Minibinder variants against a polymerase beta nucleotidyltransferase domain-containing protein

The target was a polymerase beta nucleotidyltransferase domain-containing protein from Bacteroidota, possibly a single domain of it.

Target sequence: MDLIRKNISALNMLCEKHKVKQLYLFGSVLNNTFTNSSDIDLLIQFYQVDLQDYFDNYMDLKEELEKLFDRQVDLVEDHAIRNPIFRKVVDREKKLIYERKSS

Starting minibinder, 67 residues: SARETRAALREFFLRMIEAAKGSPAELDVEARRAREWVGRNVPDESARRDYLRLVNVLADVFRLAFQ

Modelled complex:
Amino acid sequence: MDLIRKNISALNMLCEKHKVKQLYLFGSVLNNTFTNSSDIDLLIQFYQVDLQDYFDNYMDLKEELEKLFDRQVDLVEDHAIRNPIFRKVVDREKKLIYERKSS
Amino acid sequence: SARETRAALREFFLRMIEAAKGSPAELDVEARRAREWVGRNVPDESARRDYLRLVNVLADVFRLAFQ
């Protein structure tokens, strides 16, 4: 939580730059098991990213988030969750940290 | 190197986009080729796992985009 609050301005800029629709935290970052060596688990949805740009957009954002948080980031695209048990757990425990403003 | 791996994966993803325009079966062939390349050419287990997941994510994205 402090990690997000400390970096919220840069996080918002990266999310806007990379066409993020929604970004959620999940996993150990939300509980007492999170340490200085823990990876950050993020659930993401993009909007209006051209397919030819999608790979670079995803990889650039992941690398910038890893620089921002000084640790590895596990960036999980929301529609890629195939396991319904994992889906249910993530959907119950996730916390919204960025959402695109509506026009 | 990590840069060479990313460049190779980008080429696979461009081929996957073109394959998806043709058919889901053609997309699946290219995705399998990408996964096989990652298995042979990415020695670090953590990186290999991340790239394999990314191949699968992007195959699903491309499949939906052309359905």
């Amino acid at each position: 939580m402090d990690l997000i609050r400390k970096n919220i301005s840069a996080l918002n800029m990266l999310c806007e730059k990379h066409k993020v629709k929604q970004l959620y935290l999940f996993g150990s970052v939300l509980n007492n098991t999170f340490t200085n060596s823990s990876d950050i688990d993020l659930l993401i949805q993009f909007y209006q990213v051209d397919l030819q740009d999608y790979f670079d957009n995803y990889m650039d954002l992941k690398e910038e988030l890893e620089k921002l948080f000084d640790r590895q980031v596990d960036l999980v695209e929301d529609h890629a969750i195939r396991n319904p048990i994992f889906r249910k757990v993530v959907d119950r425990e996730k916390k919204l940290i960025y959402e695109r403003k509506s026009s | 190197s990590a840069r060479e791996t990313r460049a190779a994966l980008r080429e696979f993803f461009l081929r996957m986009i073109e394959a998806a325009k043709g058919s889901p079966a053609e997309l699946d062939v290219e995705a399998r080729r990408a996964r096989e390349w990652v298995g042979r050419n990415v020695p670090d287990e953590s990186a290999r796992r991340d790239y394999l997941r990314l191949v699968n994510v992007l195959a699903d994205v491309f499949r939906l985009a052309f359905q």

The site on the target combined a helical surface bearing Leu51, Tyr54, Phe55, Tyr58 and Met59 with charged neighbors and a more polar region around Gln72 and Asp74. The binder faced it with helices 1 and 3. All structures and binding outcomes described here were computed, and none was measured. Each candidate was compared with the current lead, initially the starting design.

1. Predicted affinity (p.Ala47Lys): no real departure from the current lead. Neither alanine nor lysine at this helix 3 position kept a steady contact with the target, so the added charge apparently found no partner. The change was not kept.

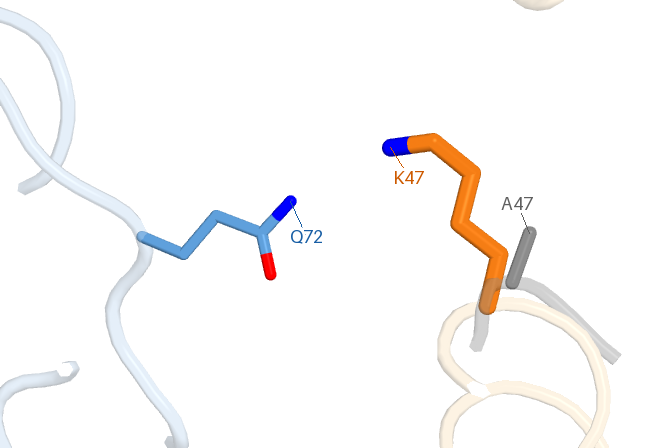
Binder p.Ala47Lys near target Gln72, with the old side chain gray, the new one orange and the target in blue. Throughout, dashed lines are the polar contacts of just the one model drawn; the text counts only contacts that most of the models share.

2. It seemed from the model that p.Asp50Asn, placed in the current lead, was inconsequential for binding. On helix 3, binder Asp50 had sat near the like charge of target Asp74, whereas asparagine hydrogen-bonded to that residue and rested against it. The contacts did not explain why this brought no benefit, and the lead stood.

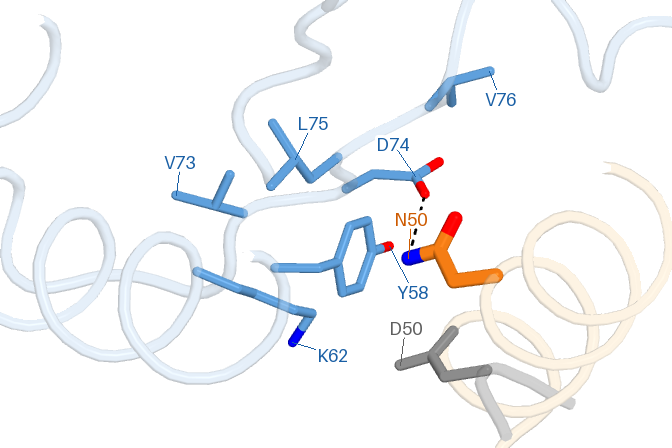
Binder p.Asp50Asn with target Lys62, Val73 and Asp74.

3. The modeled complex suggested that p.Leu9Lys greatly loosened binding. Binder Leu9, on helix 1, had lain against target Phe55, and with lysine the binder could not be placed reliably. A charge in this hydrophobic spot may have disturbed the interface or the binder's own fold. Leucine stayed.

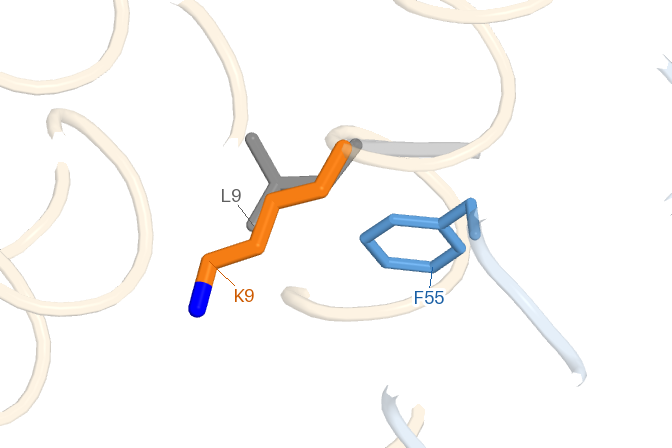
Binder p.Leu9Lys beside target Phe55.

4. Predicted binding after p.Arg6Asn: reduced. Binder Arg6, on helix 1, had covered target Phe55 and Met59 and formed salt bridges with Asp56, Asp60 and Glu63. Asparagine retained only the Phe55 contact, presumably lacking the reach and charge for that acidic patch. Arginine stayed.

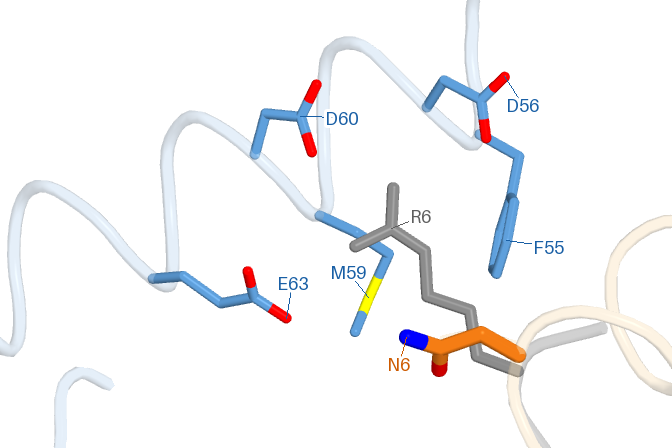
Binder p.Arg6Asn with target Phe55, Asp56, Met59, Asp60 and Glu63.

5. Predicted affinity (p.Leu54Thr): a large improvement over the current lead. Binder Leu54, on helix 3, had pressed against target Phe55, Tyr58 and Met59, while threonine only grazed Tyr58, Met59 and Lys62. Binder Val57 moved from target Glu77 and Ala80 to Tyr58, and binder Asp50 reached target Gln72 while nearing the like-charged Glu66. The smaller side chain may have let the helix settle differently. This candidate became the lead.

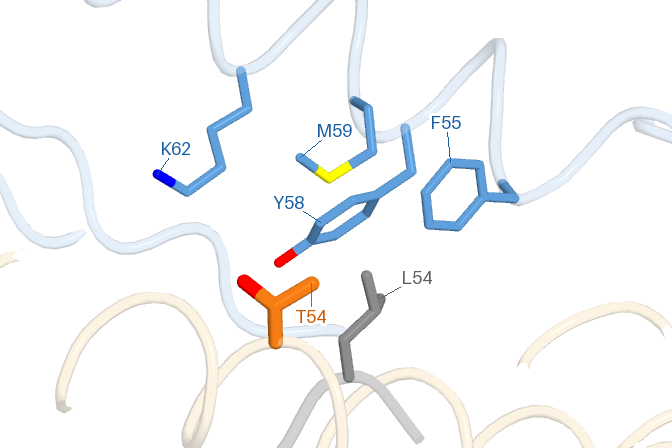
Binder p.Leu54Thr with target Phe55, Tyr58, Met59 and Lys62.

6. In the current lead, p.Asp60Asn seemed to make no difference to predicted binding. Binder Asp60, on helix 3, had touched target Ala80 and formed a salt bridge with Arg82. Asparagine touched both and hydrogen-bonded to the Ala80 backbone, plausibly an even trade. The change was set aside.

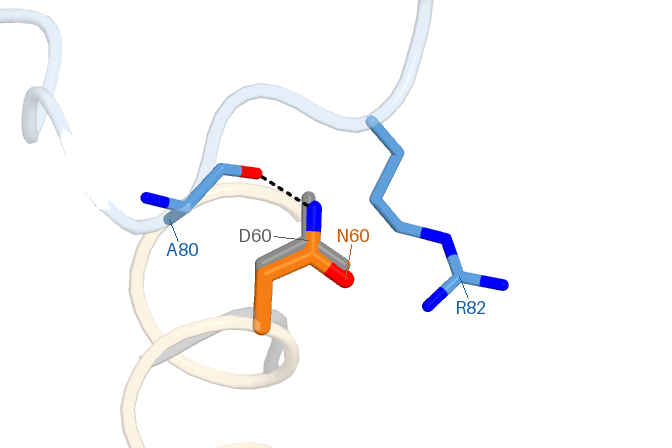
Binder p.Asp60Asn beside target Ala80 and Arg82.

7. Modeling suggested that p.Asp50Arg, p.Asp60Leu and p.Val61Leu together, all on helix 3, weakened binding sharply. Binder Arg50 turned a salt bridge with target Lys62 into a meeting of like charges. Binder Leu60 gave up the bridge to target Arg82, and binder Leu61 kept target Tyr54 but lost Glu77. Lost charge pairing was a plausible cause, though no single change could be blamed. None was kept.

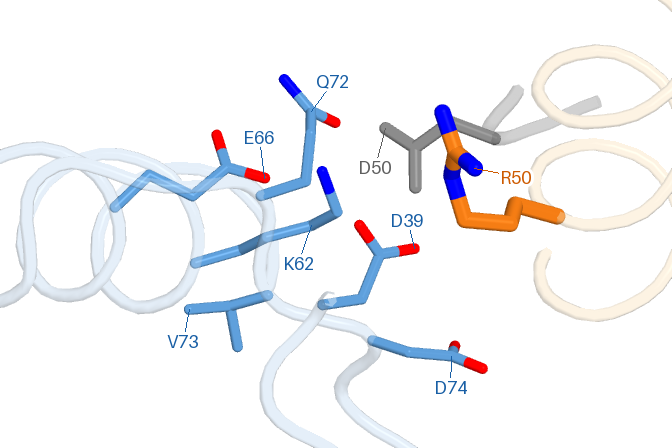
Binder p.Asp50Arg with target Lys62, Glu66, Gln72 and Asp74.

8. Expected binding after p.Asp50Asn, now alongside binder Thr54: improved. Aspartate had paired with target Lys62 but lain near the acidic Glu66. Asparagine kept the contact with target Gln72 and hydrogen-bonded to Lys62, Asp74 and the Val73 backbone. The same change had been neutral in candidate 2, so its value probably depended on how helix 3 sat with threonine. This became the lead.

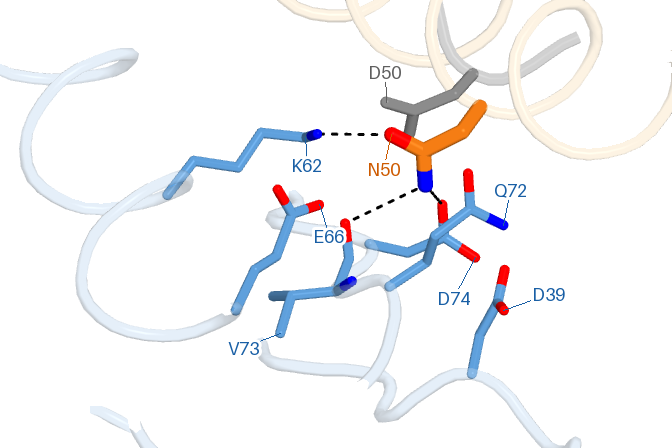
Binder p.Asp50Asn with target Lys62, Glu66, Gln72, Val73 and Asp74.

9. Predicted affinity (p.Asn50His): a steep decline from the current lead. Histidine hydrogen-bonded to target Asp39, Gln72 and Asp74 but lacked asparagine's bonds to Lys62 and the Val73 backbone. Binder Arg53 also lost its salt bridge with target Asp39. The ring probably fitted this polar region less well than the compact amide, which stayed.

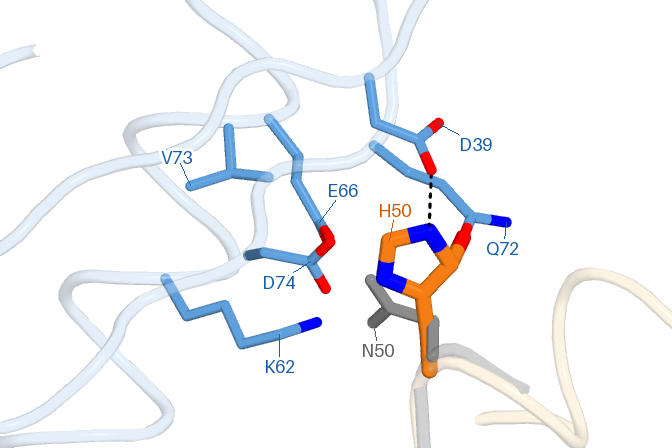
Binder p.Asn50His with target Asp39, Lys62, Gln72, Val73 and Asp74.

10. It seemed that p.Leu58Trp was highly unfavorable to modeled binding. Binder Leu58, on helix 3, had nestled among target Tyr54, Phe55 and Tyr58, whereas tryptophan met Phe55 and Met59. Further along, binder Asp60, Val61 and Ala65 lost interactions with target Arg82, Tyr54 and Leu51, respectively. The bulky indole may have displaced the helix. It was not kept.

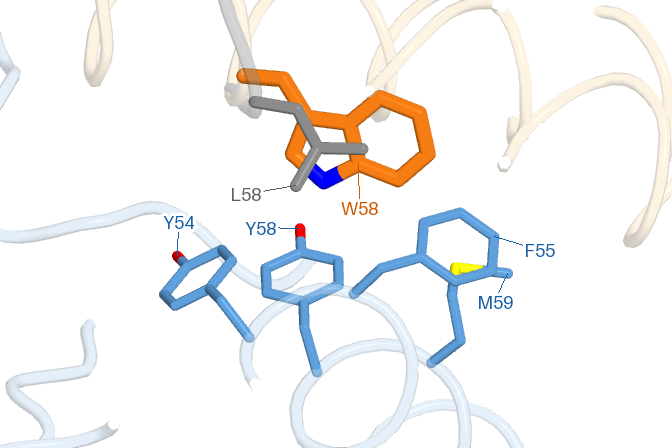
Binder p.Leu58Trp with target Tyr54, Phe55, Tyr58 and Met59.

11. The modeled complex suggested that p.Ser46Leu loosened binding considerably. Binder Ser46, on helix 3, had hydrogen-bonded to target Gln72, which leucine merely brushed. A larger side chain without a hydroxyl was probably ill suited to this polar edge. Serine stayed.

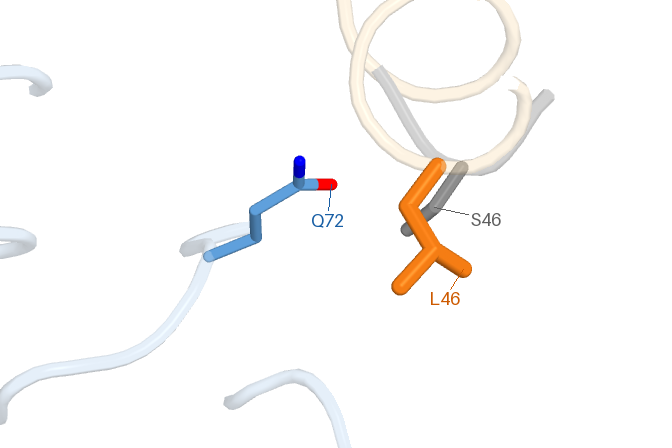
Binder p.Ser46Leu beside target Gln72.

12. Computed binding after p.Phe66Asp: reduced. Binder Phe66, near the end of helix 3, had rested on target Leu51, but aspartate found no lasting partner. That leucine also lost binder Ala65 while gaining binder Phe13 and Ile17. The rearrangement apparently did not make up for replacing a hydrophobic ring with a charge. Phenylalanine stayed.

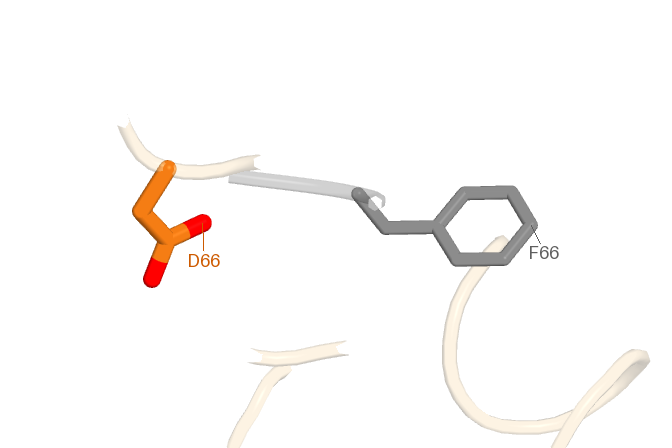
Binder p.Phe66Asp, with the old binder laid onto the new pose and no target residue close enough to draw.

13. Predicted affinity (p.Phe13Asp): about level with the current lead. Binder Phe13, on helix 1, had contacted target Tyr54 and Phe55. Aspartate kept only Phe55, and binder Leu58 lost target Tyr58. The contacts did not explain why these losses were tolerated. The lead was unchanged.

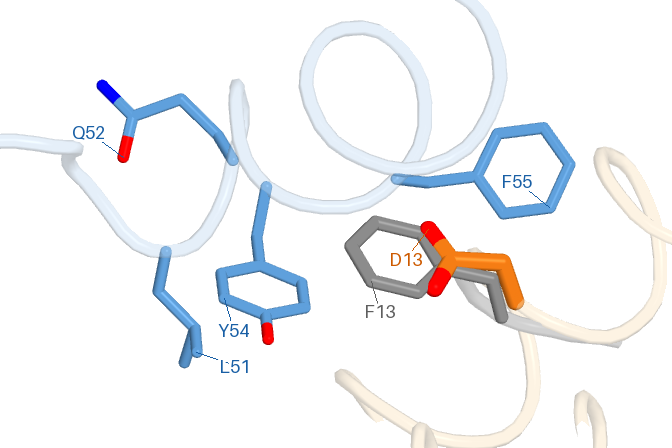
Binder p.Phe13Asp with target Leu51, Gln52, Tyr54 and Phe55.

14. Placed in the current lead, p.Val57Tyr appeared very unfavorable to predicted binding. Binder Val57, on helix 3, had sat against target Tyr58. Tyrosine lay on target Val76 instead, and binder Arg63 no longer leaned on target Arg82. The ring was probably too large for the space valine occupied, and valine stayed.

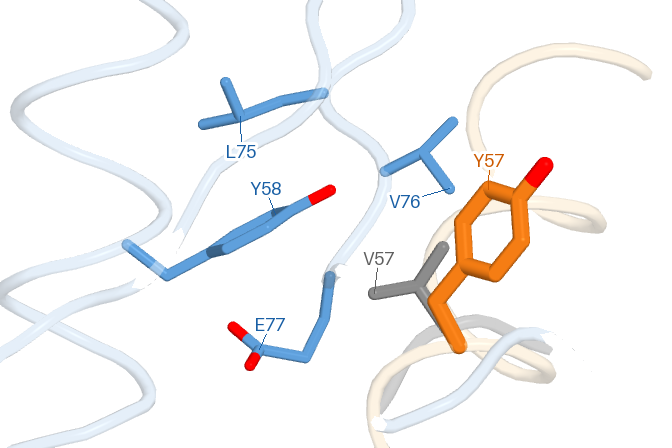
Binder p.Val57Tyr with target Tyr58, Leu75, Val76 and Glu77.

15. The modeled complex suggested that p.Ala47Lys, p.Arg53Lys and p.Leu58Phe together, all on helix 3, tightened binding. Binder Lys47, like alanine, only skimmed target Gln72. Binder Lys53 kept arginine's salt bridge with target Asp74 but not the one with Asp39. Binder Phe58 held target Tyr54, Phe55 and Tyr58 and added Met59. Elsewhere, the binder's Ser46 backbone gained a hydrogen bond to target Gln72, while binder Asn50 lost its bond to target Asp74 and binder Asp60 its bridge to target Arg82. Phenylalanine may have filled the hydrophobic patch without tryptophan's excess bulk, but its contribution was not isolated. All three changes entered the lead.

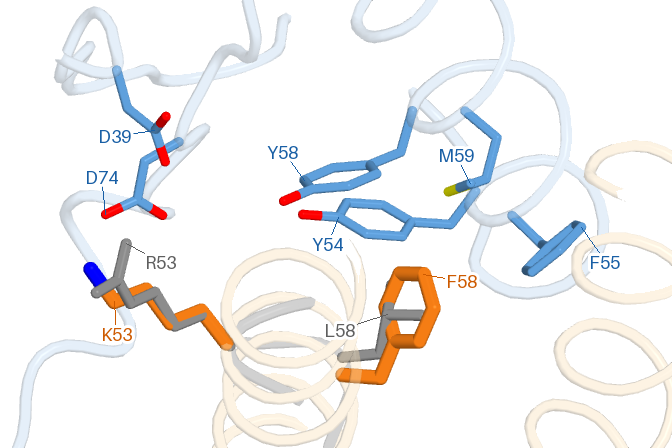
Binder p.Leu58Phe and p.Arg53Lys with target Asp39, Tyr54, Phe55, Tyr58, Met59 and Asp74.

16. Predicted binding after p.Asn50Met: reduced. Asparagine had hydrogen-bonded to target Asp39, Lys62 and the Val73 backbone. Methionine touched these residues, along with Gln72 and Asp74, but made none of those bonds. Covering polar groups without pairing them was the likely cost. Asparagine stayed.

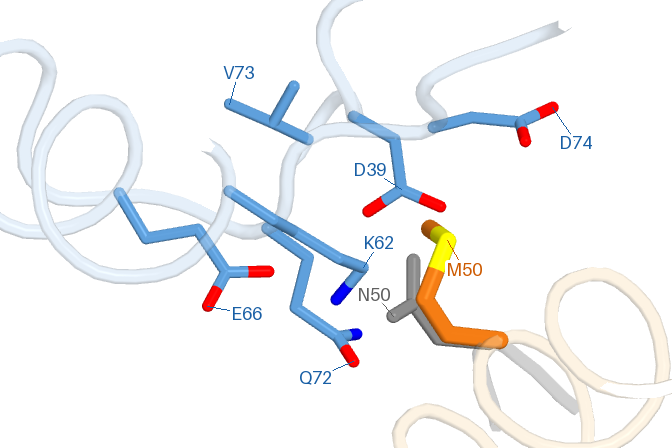
Binder p.Asn50Met with target Asp39, Lys62, Gln72, Val73 and Asp74.

17. Predicted affinity (p.Val57Leu): a decline from the current lead. Leucine kept valine's contact with target Tyr58 and added Glu77. Binder Asp60 regained its bridge to target Arg82 but left Ala80, binder Arg63 slipped off target Arg82, and the binder's Ser46 backbone lost its bond to target Gln72. As with tyrosine, extra bulk may have shifted the helix. Valine stayed.

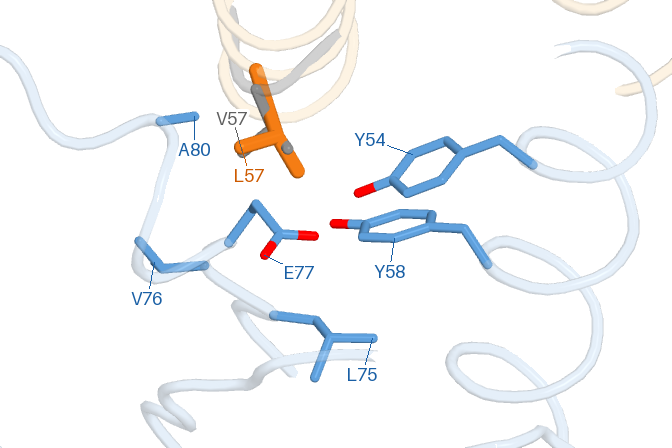
Binder p.Val57Leu with target Tyr54, Tyr58, Glu77 and Ala80.

18. It seemed that p.Phe62Val, placed in the current lead, was favorable to predicted binding. Binder Phe62, on helix 3, had lain against target Leu51. Valine made no steady target contact, but binder Phe13 and Ala65 now reached that leucine. Removing the ring may have let these neighbors close in. The change was kept.

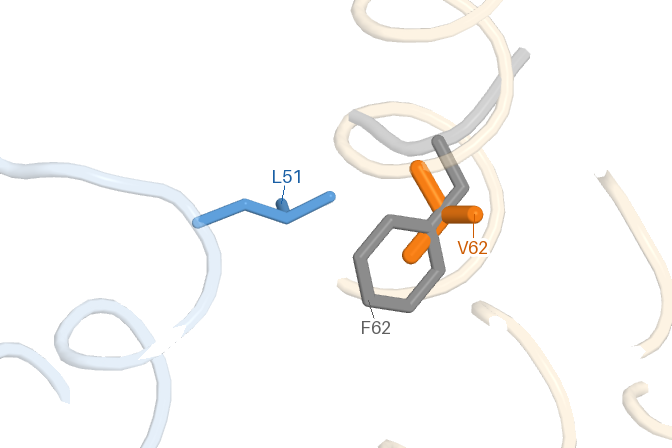
Binder p.Phe62Val near target Leu51.

Candidate 18 was the best design overall, carrying p.Ala47Lys, p.Asp50Asn, p.Arg53Lys, p.Leu54Thr, p.Leu58Phe and p.Phe62Val. It ranked far above the start in predicted binding, and its interface was modeled with confidence.

Final sequence: SARETRAALREFFLRMIEAAKGSPAELDVEARRAREWVGRNVPDESKRRNYLKTVNVFADVVRLAFQ

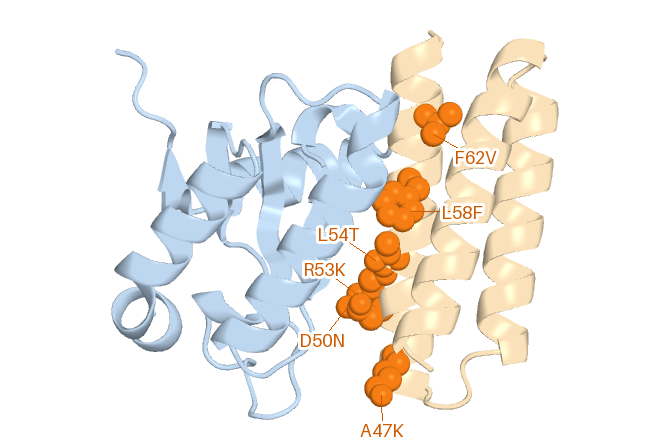
The final complex, with the target pale blue, the binder pale orange and the side chains that differ from the start as orange spheres.

The predictions favored hydrophobic cover for the target's helical surface: binder Leu9 on target Phe55, binder Phe66 on target Leu51, and leucine or phenylalanine at binder position 58 among the target's aromatic rings. Nearby they preferred compact side chains, with threonine at binder position 54 and valine at 57 and 62. Around this core they favored binder Arg6 facing the acidic patch, binder Ser46 bonding to target Gln72 and, once Thr54 was present, binder Asn50 bonding to target Lys62 and the Val73 backbone. Either arginine or lysine at binder position 53 paired with target Asp74.

The predictions argued against lysine at binder position 9, aspartate at 66, a short neutral residue at 6, leucine at 46, histidine or methionine at 50, added bulk at 57 and tryptophan at 58. Overall, they favored side chains matched to their surroundings in size and polarity over those that simply touched more of the target.